Swapping residues in an antibody against an archaeal AbrB/MazE/SpoVT protein

The target is an AbrB/MazE/SpoVT family DNA-binding domain-containing protein from a Nitrososphaeria archaeon.

Target sequence: MEQAVSEVKIGRLLKKYWRVRVPRKFREGTSEALIEIEGERWLVELDKHGRVYIPVKLRPSIEKAKTIIIRREGSTIVLKPRPY

Starting antibody Fv, with heavy (HC) and light (LC) chains each numbered sequentially: VH: EVQLQESGPSLVKPSQTLSLTCSVTGDFTRYIIVSWIRKFPGNKLEYMGYIEHNGRTTYHPSLKSRISITRDTSKNQHYLQLSSVTTEDTATYYCANFGLRYWGEGTLVTVSA VL: DIVLTQSPATLSVTPGDSVSLSCRASQSVYSYLHWYQQKSHESPRLLIKYASTLASGIPSRFSGSGSGTDFTLSINSVETEDFGMYFCQQSLYSIYTFGGGTKLEIK

The predicted pose of the binder on its target:
Amino acid sequence: MEQAVSEVKIGRLLKKYWRVRVPRKFREGTSEALIEIEGERWLVELDKHGRVYIPVKLRPSIEKAKTIIIRREGSTIVLKPRPY
Amino acid sequence: EVQLQESGPSLVKPSQTLSLTCSVTGDFTRYIIVSWIRKFPGNKLEYMGYIEHNGRTTYHPSLKSRISITRDTSKNQHYLQLSSVTTEDTATYYCANFGLRYWGEGTLVTVSA
Amino acid sequence: DIVLTQSPATLSVTPGDSVSLSCRASQSVYSYLHWYQQKSHESPRLLIKYASTLASGIPSRFSGSGSGTDFTLSINSVETEDFGMYFCQQSLYSIYTFGGGTKLEIK
Repeated sequence: MEQAVSEVKIGRLLKKYWRVRVPRKFREGTSEALIEIEGERWLVELDKHGRVYIPVKLRPSIEKAKTIIIRREGSTIVLKPRPY
Repeated sequence: EVQLQESGPSLVKPSQTLSLTCSVTGDFTRYIIVSWIRKFPGNKLEYMGYIEHNGRTTYHPSLKSRISITRDTSKNQHYLQLSSVTTEDTATYYCANFGLRYWGEGTLVTVSA
Repeated sequence: DIVLTQSPATLSVTPGDSVSLSCRASQSVYSYLHWYQQKSHESPRLLIKYASTLASGIPSRFSGSGSGTDFTLSINSVETEDFGMYFCQQSLYSIYTFGGGTKLEIK
């Protein structure tokens, strides 16, 4: 079965508010997500509006990326910053 | 830095359960995700699965009926069990971190009568 | 299932030659493709991460390129310690998958 993938640009608004809206197609049945940076995963929660708040300690790594890949992995949402 | 070391029996009889332990040391071992990988004779690598810090598991589809990955976070130990083994399960078994940067030394498990 | 197809299966060279190894993915993995070296009786060693980023401690004669489905590992002027197996691995989708490997051997 094909896994849906979405790509979100890391732009000015993301760098100002540090929130990423997860597309609705990935959110059903879960309120948590994993941010994957350099082979490690960090558990985060979605707010009631389907947004993930980027923890302060991960922001330097997110700033180096161009986009964030969002995909579903079983019942878990995974956010993967794309390094270029 | 993270160091990983596999341990367990090197010989298992067909139809029995293969059981291995991965011991993890380092400055951030409390929440490390450990992957299990095996290398068959003939140099083929297979990613077997992992367990998330919240207890959720992800397994290779061909192993899903026979595999169990568990952990004891207080001991920084992760466990692999593979039931109903055959000679085709003979391989070198590795544990590694999720990013596959840090690997254990590997342990050869031979399945033979 | 993401299948990674490596070619050639074996590459016989003389030290000093420059070589390229190929990895082709059955569908796009973006830049989530990594290269490993494995010598006899050793664990895999990460060489290149995210298609083109040299891993820490890896000599600059190693380089990687590509994105999407086609990826190349290049070794400029092969040294004797470079002989062994080379694997590609994708990390976009769980379960991770590995290519079948390329054996680099002395001619």

Every structure and every effect on binding here comes from a model's prediction, and none has been measured.

The starting design, our first baseline, has no reliable placement on the target, so LC S94 in CDR-L3 has no known partner. What does LC S94->K do?

Prediction: Affinity falls. The antibody still finds no settled position, leaving no contacts to explain the drop.

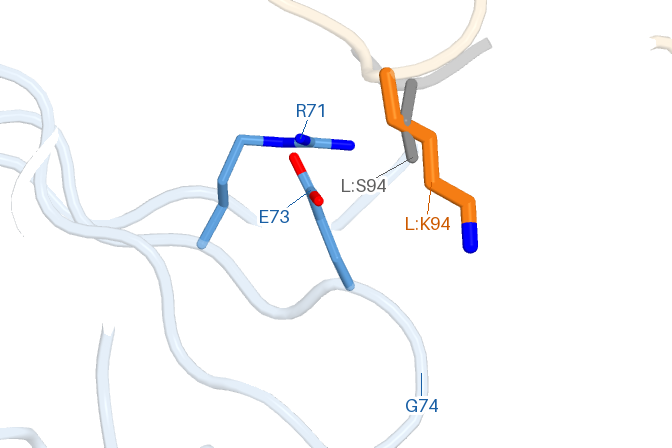
LC S94->K near target R71, E73 and G74, with the old side chain gray, the new one orange and target residues blue. In every panel, a dashed line is a polar contact in that particular model; only those that persist from model to model count as bonds in the text.

HC Y31 in CDR-H1 also has no known partner. What does HC Y31->H do?

Prediction: Affinity rises, and this becomes the baseline. The antibody now has a credible placement, with the histidine against target W42. The smaller ring may fit there more easily.

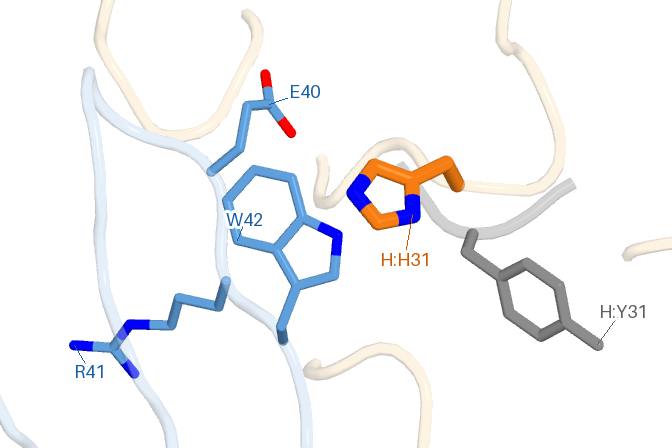
HC Y31->H near target E40, R41 and W42.

HC F98 in CDR-H3 rests against target R41. What happens with HC F98->K?

Prediction: Affinity decreases and the placement becomes uncertain again, so the swap is dropped. An aromatic ring can lie flat against arginine, whereas lysine probably brings charge repulsion.

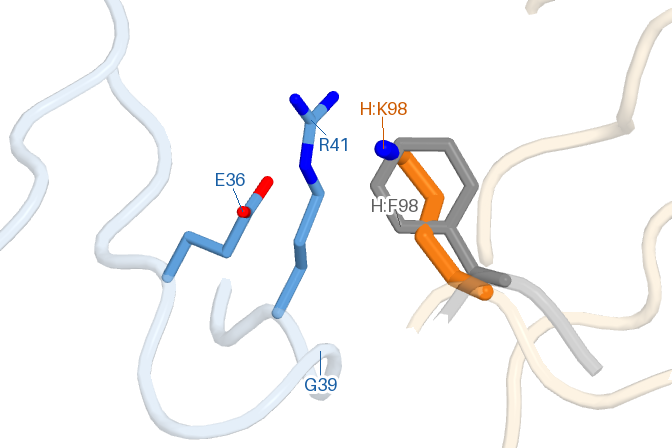
HC F98->K near target E36, G39 and R41.

LC Y30 in CDR-L1 covers target V5 and I69. How does LC Y30->V fare?

Prediction: Affinity falls, and the model can no longer place the antibody with confidence. Valine is hydrophobic but probably too short to span this patch. Tyrosine stays.

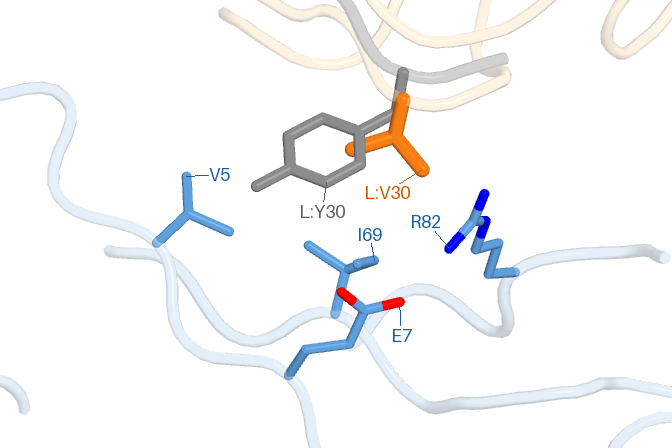
LC Y30->V near target V5, E7, I69 and R82.

HC E52 in CDR-H2 forms a salt bridge with target R41 while sitting close to the like-charged target E73. What comes of HC E52->W?

Prediction: Affinity decreases, again with no dependable placement, and the baseline stands. Tryptophan may be too bulky for this polar spot.

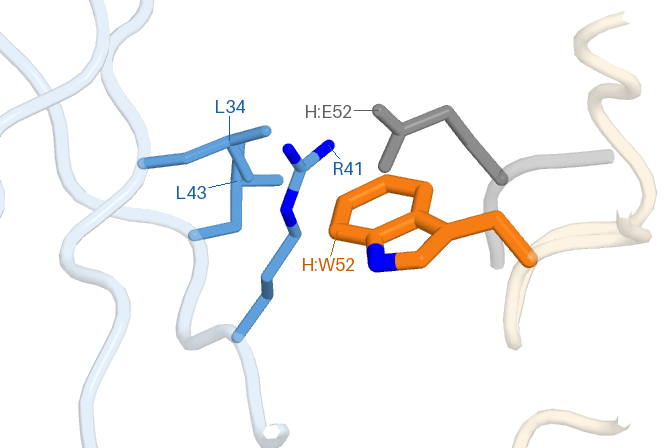
HC E52->W near target L34, R41 and L43.

LC S91 in CDR-L3 hydrogen-bonds through its backbone to target K80. What does LC S91->D change?

Prediction: Affinity increases, and the swap is kept. The backbone bond survives, though the aspartate lies near the negative target E36. Elsewhere, HC R101 gains a salt bridge with target E38, LC Y32 meets target R82, and LC T53 meets target Y84. The benefit may come from this wider settling of the interface.

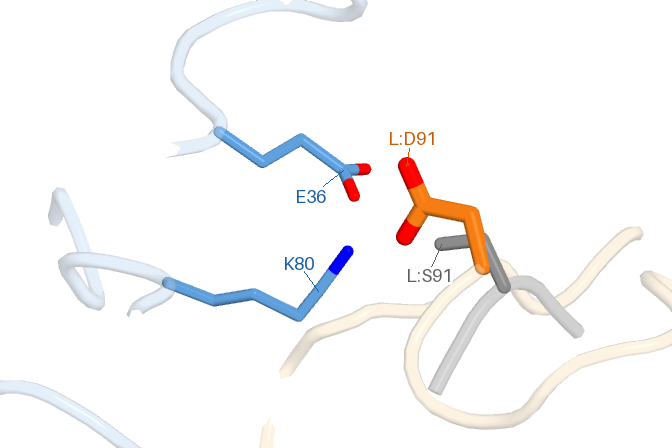
LC S91->D near target E36 and K80.

LC Y32 in CDR-L1 lies against target I69, K80 and R82, and hydrogen-bonds to the backbone of the latter two. What happens with LC Y32->F?

Prediction: Affinity rises, giving a new baseline. Phenylalanine keeps the packing without the hydrogen bonds, while LC Y30 reaches target R82 and LC D91 forms a salt bridge with target K80. Some contacts fade, including HC I33 with target R41 and LC T53 with target Y84. The ring seems to be what matters, and removing the hydroxyl may let its neighbors fit better.

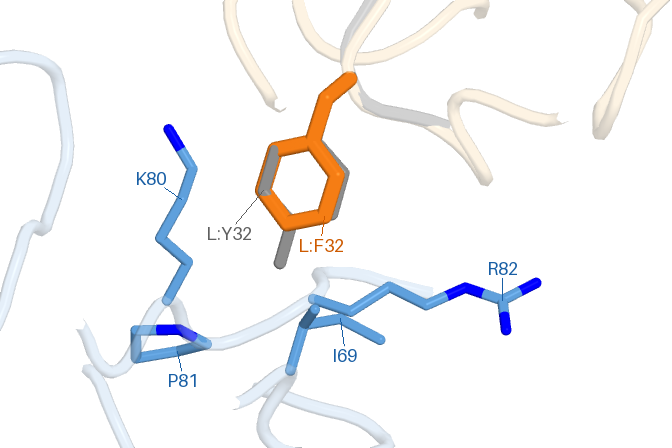
LC Y32->F near target I69, K80, P81 and R82.

LC Y30 now touches target V5, E7, I69 and R82. How does LC Y30->R fare?

Prediction: Affinity falls sharply, so tyrosine remains. Arginine forms a salt bridge with target E7 and still touches I69, but leaves V5 and R82. LC Y50 also loses hold of target E38. Together with the valine result, this suggests the site needs a broad ring.

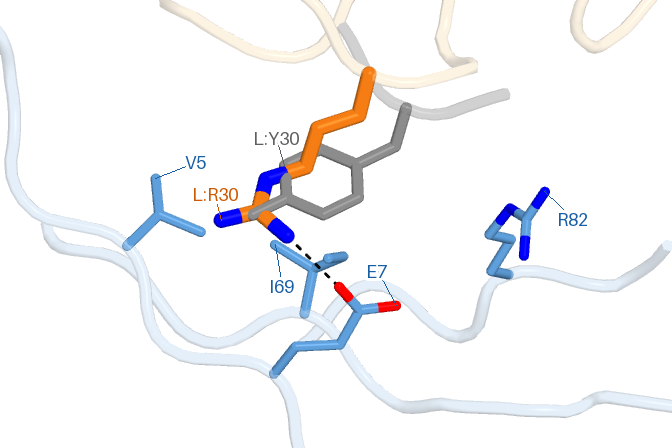
LC Y30->R near target V5, E7, I69 and R82.

HC R101 in CDR-H3 makes a salt bridge with target E38. What does HC R101->G do?

Prediction: Affinity is essentially unchanged, and the baseline stays. Glycine makes no lasting contact, and LC Y50 also parts from target E38. These interactions apparently add little, perhaps because water competes for them.

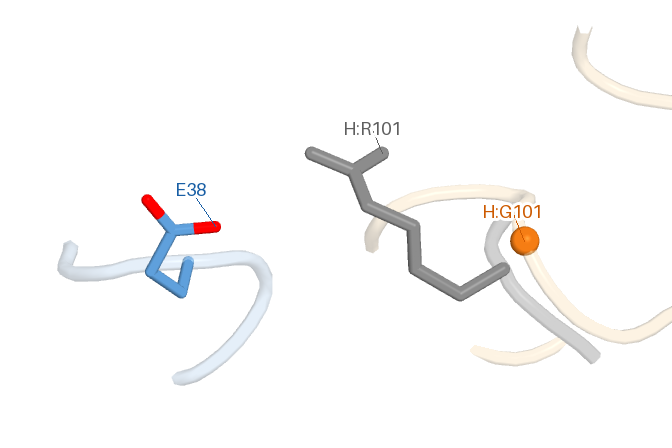
HC R101->G near target E38.

HC E52 still pairs with target R41, close to target E73. What comes of HC E52->D?

Prediction: Affinity holds about level, and the swap is not adopted. The shorter acid has no stable partner, and the LC D91 bridge to target K80 lapses. New contacts from HC H53 to target L34 and HC N54 to target E32 may compensate. Since the R41 bridge can go, tryptophan's earlier problem was more likely its size.

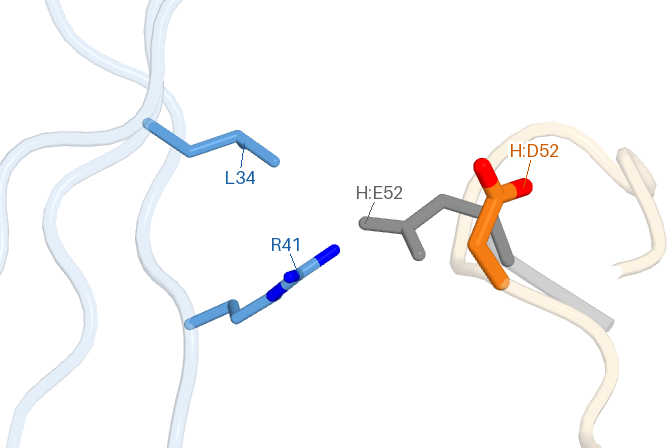
HC E52->D near target L34 and R41.

HC Y50 in CDR-H2 hydrogen-bonds to target E73. What happens with HC Y50->S?

Prediction: Affinity decreases, so the swap is set aside. Serine keeps a hydroxyl but seems too short to reach the target. LC S94 picks up hydrogen bonds to target R41 and E73, but the salt bridges to target E38 and K80 go, as does the contact of LC Y93 with target V5. The tyrosine may help position both chains.

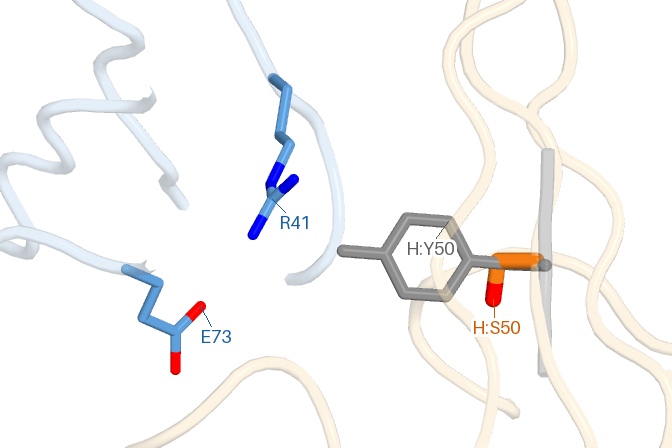
HC Y50->S near target R41 and E73.

LC Y50 in CDR-L2 sits against target E38 and P83 and hydrogen-bonds to the E38 backbone. How does LC Y50->R fare?

Prediction: Affinity falls, and tyrosine is retained. Arginine forms a salt bridge with target E38 and still touches P83. A flexible charged chain is probably a poorer partner for proline than a flat ring.

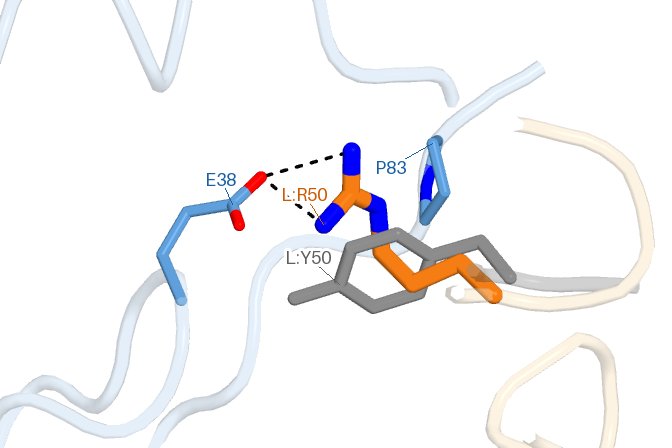
LC Y50->R near target E38 and P83.

HC R56 in CDR-H2 hydrogen-bonds to target T76. What does HC R56->K change?

Prediction: Affinity barely moves, and arginine stays. Lysine bonds to the backbone of target E73 instead, and HC I33 returns to target R41. Either long, positive side chain appears to suit this spot.

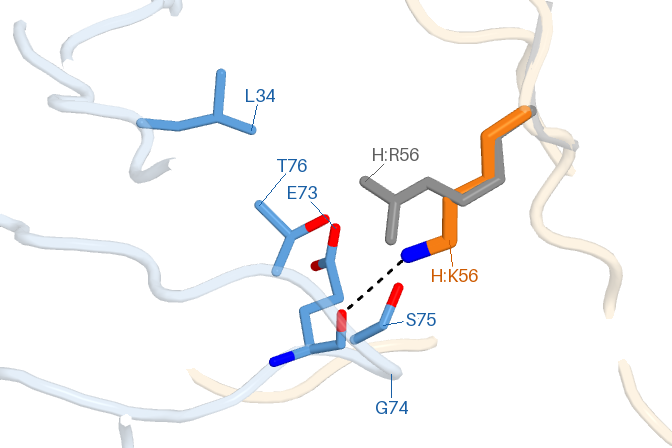
HC R56->K near target L34, E73, G74, S75 and T76.

LC S31 in CDR-L1 only grazes target R82 and P83. What comes of LC S31->N?

Prediction: Affinity increases, and the swap joins the baseline. Asparagine leans on target R82 and hydrogen-bonds to the P83 backbone, so its extra reach probably closes a gap. HC I33 also regains target R41, while LC Y50 gives up its hydrogen bond to target E38.

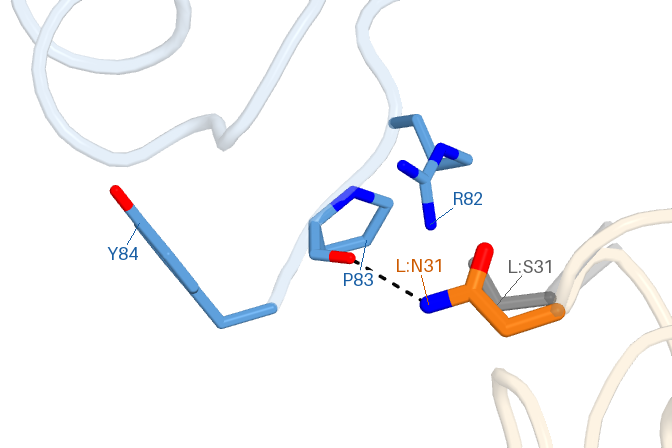
LC S31->N near target R82, P83 and Y84.

HC I32 in CDR-H1 has no persistent contact with the target. What does HC I32->S do?

Prediction: Affinity stays about the same, and the baseline is kept. Serine makes no stable contact either, which likely explains the indifference.

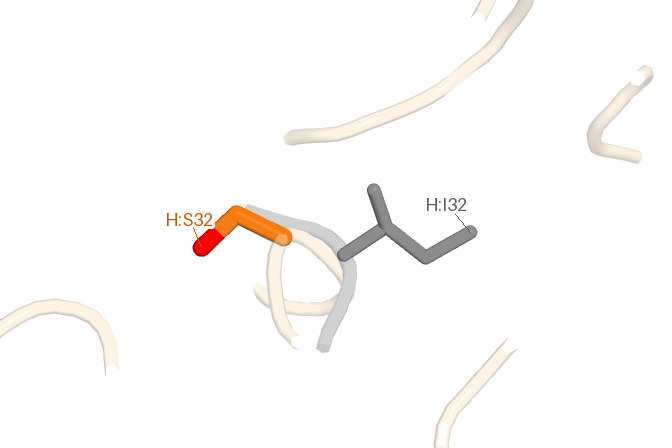
HC I32->S, with no target residue close enough to draw.

The best design carries HC Y31->H, LC S91->D, LC Y32->F and LC S31->N. Its predicted affinity is far above that of the start, though its modelled interface is only moderately confident.

Final sequence: VH: EVQLQESGPSLVKPSQTLSLTCSVTGDFTRHIIVSWIRKFPGNKLEYMGYIEHNGRTTYHPSLKSRISITRDTSKNQHYLQLSSVTTEDTATYYCANFGLRYWGEGTLVTVSA VL: DIVLTQSPATLSVTPGDSVSLSCRASQSVYNFLHWYQQKSHESPRLLIKYASTLASGIPSRFSGSGSGTDFTLSINSVETEDFGMYFCQQDLYSIYTFGGGTKLEIK

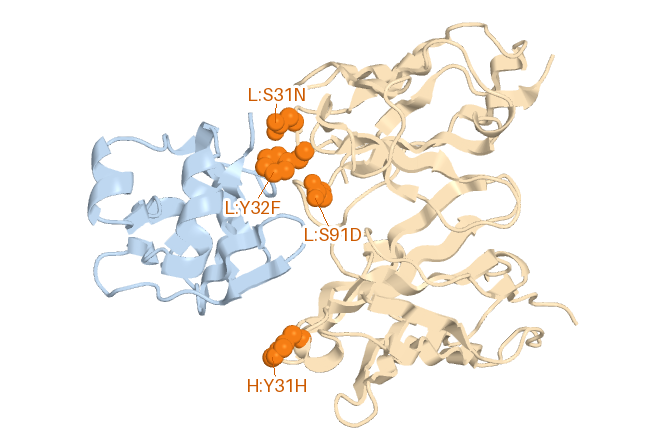
The whole final complex, with the target pale blue, the binder pale orange and side chains that differ from the start as orange spheres.

So what does this target want? The predictions favor aromatic rings over the patch formed by target V5, I69, K80, R82 and P83: tyrosine at LC 30, phenylalanine at LC 32 and tyrosine at LC 50. Alongside them, they favor asparagine at LC 31 to reach the target backbone and aspartate at LC 91 near target K80, although that salt bridge is absent from the final model.

Around target R41 and E73, the predictions favor phenylalanine at HC 98, a far-reaching tyrosine at HC 50 and a modest-sized acid at HC 52. Histidine is preferred to tyrosine at HC 31, even though its early contact with target W42 does not persist. HC 32, 56 and 101 tolerate the swaps tried.

The things to avoid are shrinking the contacting rings, adding bulk at HC 52, and trading a ring for a positive charge. Even where that trade makes a new salt bridge to the target, predicted affinity falls.